Biochemist: The target is the sulfur carrier subunit of molybdopterin synthase, and the binder is a nanobody.

Target sequence: MPKVTVRYWAAAKAAAGVAEEPFDAATLAEALDAVRERHPGELTRVLRRCSFLIDGDPVGTRGHETVRLADGGTVEVLPPFAGG

Starting nanobody: EVQLVESGGGLVQPGGSLTLSCAASGFTSSFNIAAWYRQAPGKKRELVAGVMGETDINYMDSVKGRFTISRDNAKNSVYLQMNSLRAEDTAVYYCAAIRMPSPDVIYSYWGQGTLVTVSS

Modelled complex:
Amino acid sequence: MPKVTVRYWAAAKAAAGVAEEPFDAATLAEALDAVRERHPGELTRVLRRCSFLIDGDPVGTRGHETVRLADGGTVEVLPPFAGG
Amino acid sequence: EVQLVESGGGLVQPGGSLTLSCAASGFTSSFNIAAWYRQAPGKKRELVAGVMGETDINYMDSVKGRFTISRDNAKNSVYLQMNSLRAEDTAVYYCAAIRMPSPDVIYSYWGQGTLVTVSS
């Protein structure tokens, strides 16, 4: 099982109460399921509007279950911005 | 065209300091995230420090208290002050910028990298 770091920004960091935390997950979908399980309240609500980077690269429109994670990899959780 | 140009890398002894600079050109609006990543041989690229907007900053744990990220919006520049350098900080350091013009659209831009070597 890959060990990954999930890092939170802005509203997601406020909702999580920490800047980052570890999870065991093989795909982005599994990582996000684990995040929702650990944080069933506000962070789960915030996640519905977030975008993600995998090792610095945008996920884009890919289905989260198709996005594989590597051991030591990082998921950045980016809430939406009002411009500028 | 958007260009990110890093400078400031070099050879330094353990305990030393370096300042990395990243100048952005060809980009007329501020980017949403400015960051420094690094990649050592045989390792994955990892975030060293980043700033979202003007005030939301993240550092990787091993550099907290030693490295400081800052940005100068007037010069469209991002800096990484690196103090108390260790051998494990040896890597190619990359400047990255993320632009999110709408909720569904993310663009990432990368510099060519600058080598930092920390060795006795």
């Amino acid at each position: 099982m890959p060990k990954v770091t999930v890092r939170y920004w802005a509203a997601a960091k406020a909702a999580a109460g920490v800047a980052e935390e570890p999870f065991d997950a093989a795909t982005l979908a599994e990582a996000l399921d684990a995040v929702r399980e650990r944080h069933p309240g506000e962070l789960t609500r915030v996640l519905r509007r977030c975008s993600f980077l995998i090792d610095g690269d945008p996920v884009g429109t890919r289905g989260h279950e198709t996005v594989r994670l590597a051991d030591g990899g990082t998921v950045e959780v980016l809430p939406p911005f009002a411009g500028g | 065209e958007v260009q990110l140009v890093e400078s400031g890398g070099g050879l330094v002894q353990p305990g030393g300091s370096l300042t990395l600079s990243c100048a952005a050109s060809g980009f007329t609006s501020s980017f949403n995230i400015a960051a420094w990543y690094r990649q050592a041989p045989g390792k994955k690229r990892e975030l060293v420090a980043g700033v979202m907007g003007e005030t939301d900053i993240n550092y990787m744990d091993s550099v907290k208290g030693r490295f400081t990220i800052s940005r100068d919006n007037a010069k469209n520049s991002v800096y990484l002050q690196m103090n108390s350098l260790r051998a494990e900080d040896t890597a190619v350091y990359y400047c990255a910028a993320i632009r999110m013009p709408s909720p569904d659209v993310i663009y990432s831009y990368w510099g060519q990298g600058t080598l930092v070597t920390v060795s006795s």

Which site does the nanobody cover?

Structural biologist: All structures and outcomes here are computed, and none is measured. Numbering is sequential along each chain, with no antibody scheme. CDR2 lies against target residues R7 to A10 and K13, the framework meets the target's loop at D55 to D57, CDR1 reaches target L78 and F81, and CDR3 touches target S51, P58 and L78.

Biochemist: The first candidate changes the nanobody's I to V at position 106 and S to V at position 108. How does it fare?

Structural biologist: It is superior by the score and becomes the best design so far. Both CDR3 valines rest on target P58, although position 106 loses target S51. Valine may suit the nonpolar proline ring better than serine does, but neither substitution is tested alone.

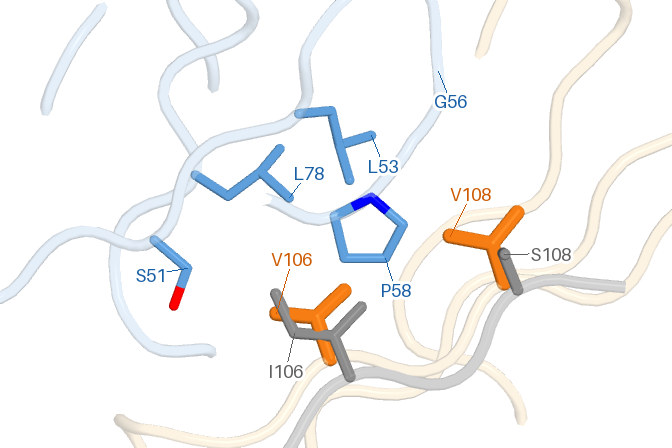
I to V at position 106 and S to V at position 108 near target S51 and P58, with old side chains gray, new ones orange and target residues blue. The close-ups each come from a single predicted structure, whose polar contacts are dashed; only those that persist from model to model count as bonds in the text.

Biochemist: What about I to Y at position 33 with M to L at position 52?

Structural biologist: That pair is inferior by the score. In CDR1, Y33 keeps target W9 and adds a hydrogen bond to target E76, while in CDR2, L52 keeps W9 but loses target F81. Branched leucine may span those rings less easily than flexible methionine.

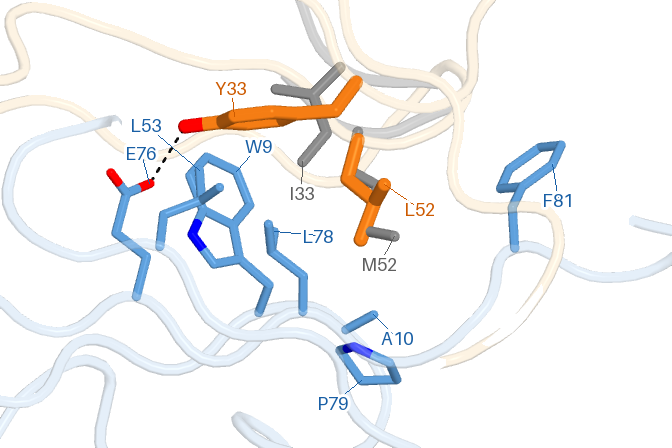
I to Y at position 33 and M to L at position 52, near target W9, E76 and F81.

Biochemist: And G to E at position 50 with V to Y at position 106?

Structural biologist: By the score it is far inferior, and no reliable binding arrangement emerges. Beforehand, G50 in CDR2 just grazes target W9, and V106 sits on target P58. Crowding at either position is plausible.

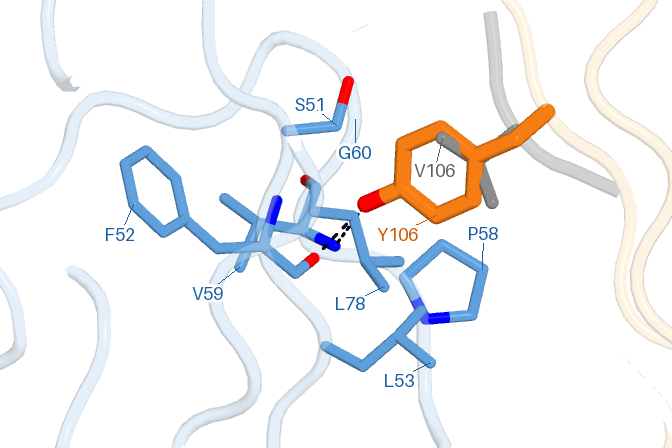
V to Y at position 106, near target S51, L53 and P58.

Biochemist: How about I to D at position 33 and M to V at position 52?

Structural biologist: This candidate is also far inferior by the score, with its placement uncertain. Both original side chains lie against target W9, so introducing a charge and a shorter chain probably spoils a hydrophobic patch.

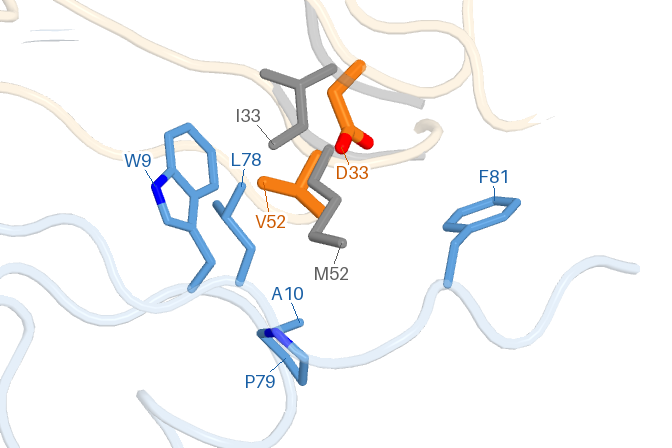
I to D at position 33 and M to V at position 52, overlaid on the earlier pose near target W9 and F81.

Biochemist: What comes of M to F at position 52 with E to R at position 54?

Structural biologist: The result is inferior by the score. F52 adds target A10 and P79 to W9 and F81, while CDR2 position 54 makes no lasting contact either way. The contacts don't explain the decline.

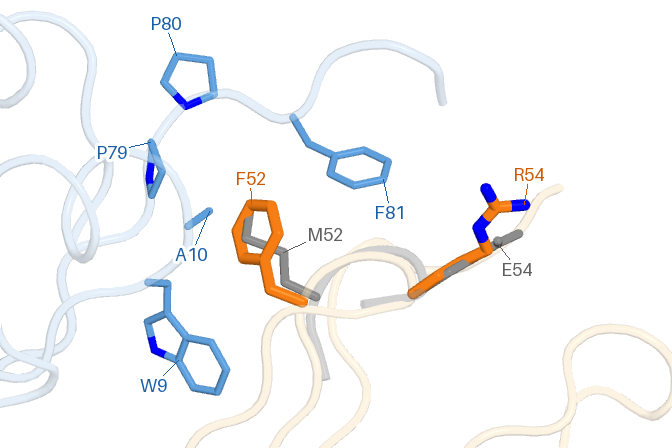
M to F at position 52 and E to R at position 54, with target W9, A10, P79 and F81.

Biochemist: And N to D at both positions 32 and 58?

Structural biologist: It is inferior by the score. In CDR1, D32 retains only a faint touch on target F81. In CDR2, D58 gains a salt bridge to target R7 but gives up target W9 and hydrogen bonds to target K13 and the Y8 backbone. The charge pair may not repay those losses.

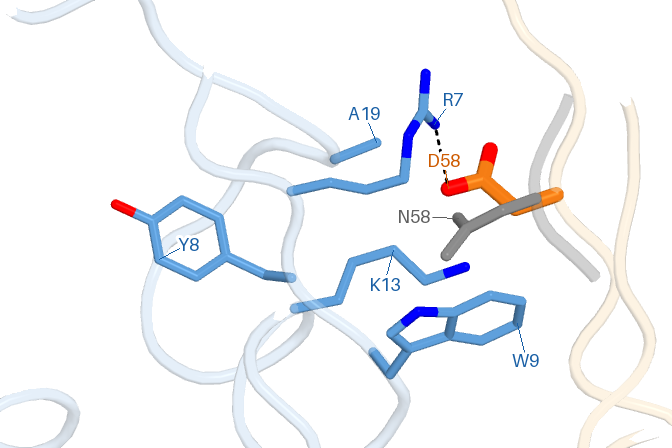
N to D at position 58, near target R7, Y8, W9 and K13.

Biochemist: What does P to R at position 103 do alone?

Structural biologist: It is about level by the score and isn't kept. This CDR3 residue retains its backbone hydrogen bond to target S51, and arginine adds contacts with target R49, C50 and the R48 backbone, without evident benefit.

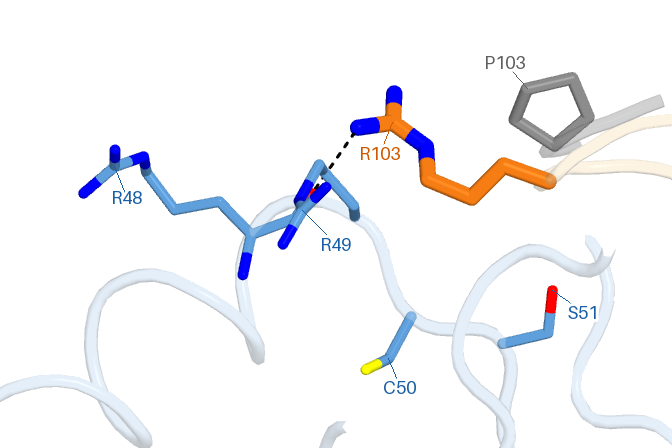
P to R at position 103, beside target R48 through S51.

Biochemist: How about G to V at position 50 with V to F at position 106?

Structural biologist: That is far inferior by the score, leaving no trustworthy pose to inspect. Bulk is again added near target W9 and P58 together, so either substitution could be responsible.

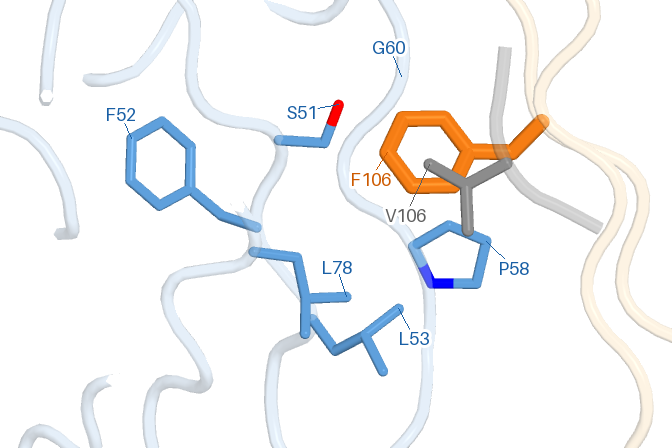
V to F at position 106, near target S51, L53 and P58.

Biochemist: And T to L at position 28 with D to L at position 104?

Structural biologist: This pair is superior by the score, and both carry forward. Neither original residue has a steady target contact. L28 in CDR1 still has none, and L104 in CDR3 only brushes target G60. The framework gains contacts with target D55 and E76, so the benefit may be indirect.

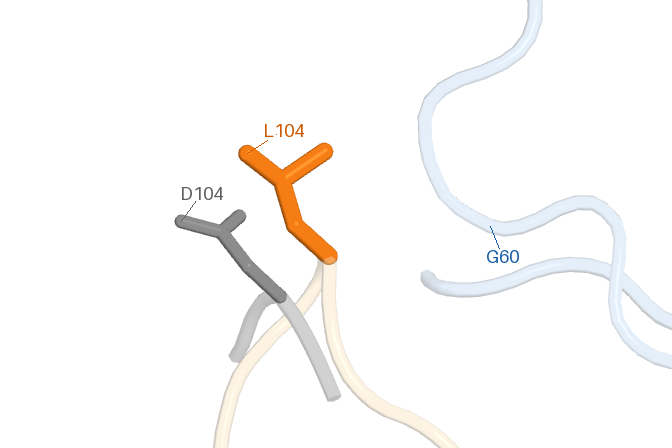
D to L at position 104, near target G60.

Biochemist: What does P to R at position 103 do on this background?

Structural biologist: Here it is superior by the score and joins the best design so far. R103 keeps the backbone bond to target S51 and lies along target R49 and C50, while binder L104 now settles against target T61. The arginine's value may depend on that neighbouring leucine.

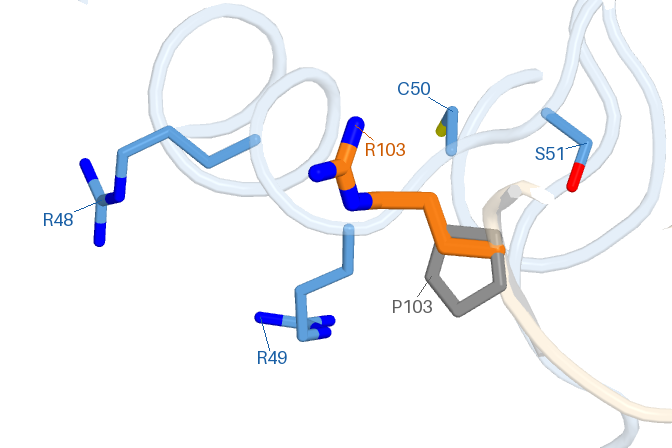
P to R at position 103, with target R49, C50 and S51.

Biochemist: What about M to F at position 52 by itself?

Structural biologist: Alone, it is inferior by the score. The ring again adds target A10 and P79 while keeping W9 and F81. More contact need not mean a better fit, and methionine may adapt better to this surface.

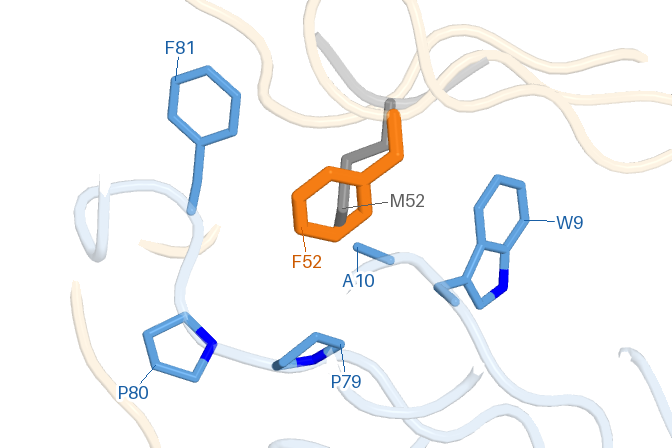
M to F at position 52, near target W9, A10, P79 and F81.

Biochemist: And N to Q at position 58 with R to P at position 103?

Structural biologist: By the score, that candidate is inferior. Q58 keeps target Y8 and W9 but trades a hydrogen bond to target K13 for one to R7. P103 has no stable contact, and binder L104 leaves target T61. Either site could account for it.

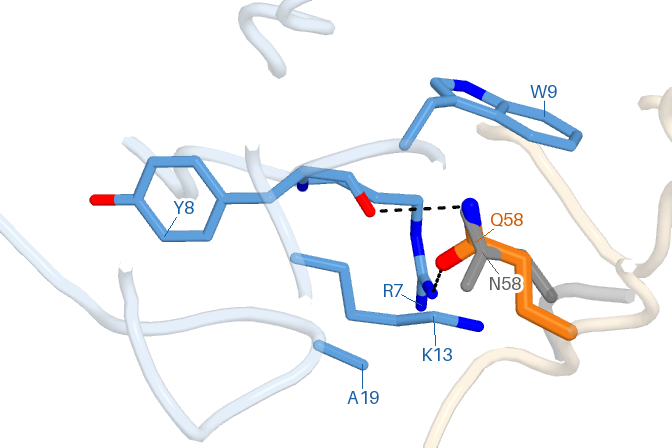
N to Q at position 58, near target R7, Y8, W9 and K13.

Biochemist: How does G to L at position 50 with M to F at position 52 fare?

Structural biologist: It is far inferior by the score, a larger drop than with F52 alone, which implicates L50. The leucine presses against target W9, while binder I33 loses W9 and binder Y37 loses target E76. Glycine probably leaves room that the tryptophan needs.

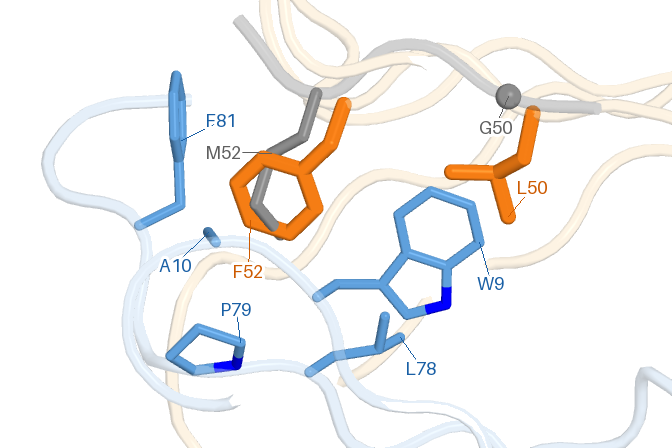
G to L at position 50 and M to F at position 52, near target W9, L78 and P79.

Biochemist: What about N to Q at position 58 with R to N at position 103?

Structural biologist: This one is inferior by the score. Q58 again swaps target K13 for R7. N103 preserves the backbone bond to target S51, but the contacts with target R49, C50 and T61 disappear. The two effects can't be separated.

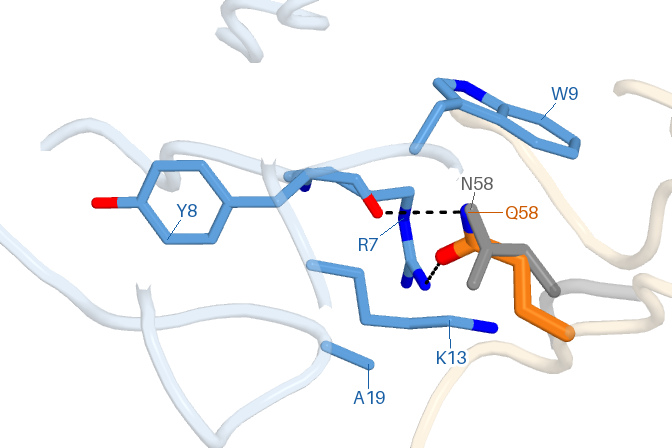
N to Q at position 58, with target R7, W9 and K13.

Biochemist: And M to F at position 52 with I to L at position 57?

Structural biologist: It is roughly unchanged by the score, so neither is kept. F52 adds target A10, and L57 in CDR2 maintains the backbone hydrogen bond to target K13. Since F52 alone is inferior, leucine appears to compensate, though the contacts don't show how.

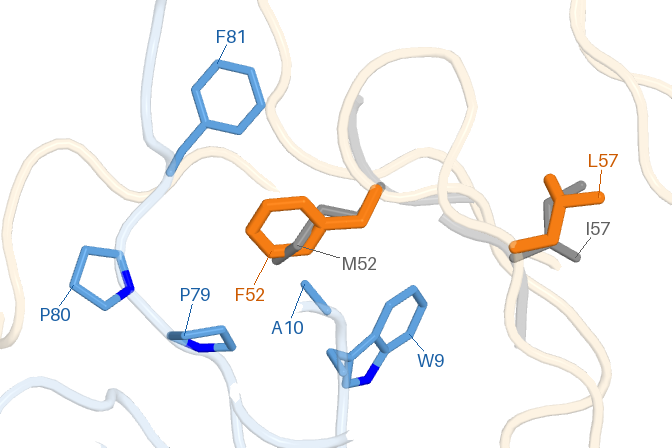
M to F at position 52 and I to L at position 57, with target W9, A10 and F81.

Biochemist: What comes of I to L at position 57 with Y to L at position 59?

Structural biologist: The pair is superior by the score, and both are kept. L57 retains its bond to target K13. CDR2 position 59 loses its backbone hydrogen bond to target R7, but binder L47 and N58 each gain a hydrogen bond to that arginine. This rearrangement may help, despite lost bonds from binder D56 to target A10 and from binder N58 to target K13.

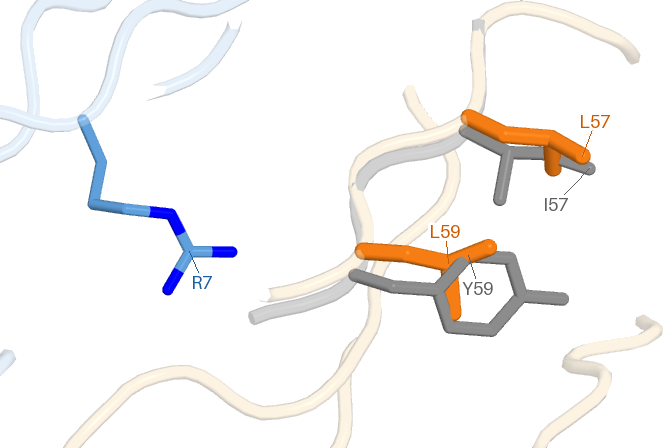
I to L at position 57 and Y to L at position 59, near target R7.

Biochemist: Which design is best overall?

Structural biologist: That last candidate, which is far superior to the start by the score and has a confidently predicted interface. It carries L28, L57, L59, R103, L104, V106 and V108.

Final nanobody: EVQLVESGGGLVQPGGSLTLSCAASGFLSSFNIAAWYRQAPGKKRELVAGVMGETDLNLMDSVKGRFTISRDNAKNSVYLQMNSLRAEDTAVYYCAAIRMPSRLVVYVYWGQGTLVTVSS

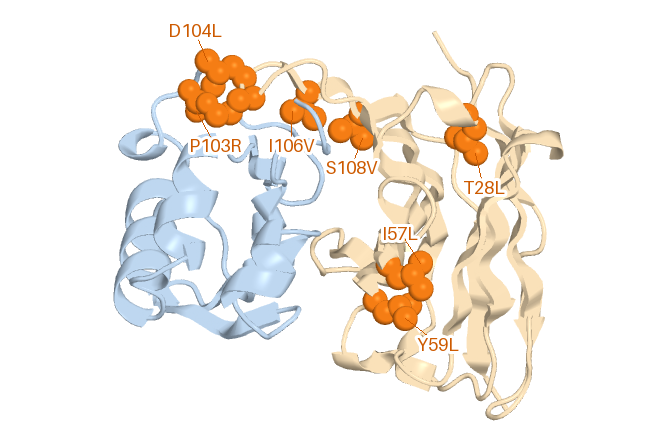
The whole final complex, with the target pale blue, the binder pale orange and side chains that differ from the start as orange spheres.

Biochemist: So what does this target want from a binder?

Structural biologist: The predictions favor nonpolar cover for target W9 and F81 from binder I33 and flexible M52, with glycine at position 50 leaving space. Nearby, they favor neutral N58 bonding to the target's Y8 backbone. Binder D56 pairs with target K13, and framework R45 and Y37 engage target D57 and E76 respectively, though no candidate varies these three.

In CDR3, they favor small hydrophobic residues at positions 106 and 108 against target P58, and R103 beside L104 to reach target R49, C50 and T61. The valines and all the new leucines arrive in pairs, so their individual worth is less certain.

Candidates fare worst with a side chain at position 50, whether or not position 106 is aromatic, or with D33 and V52 together. The predictions also argue against phenylalanine at position 52 and, more tentatively, against replacing N58.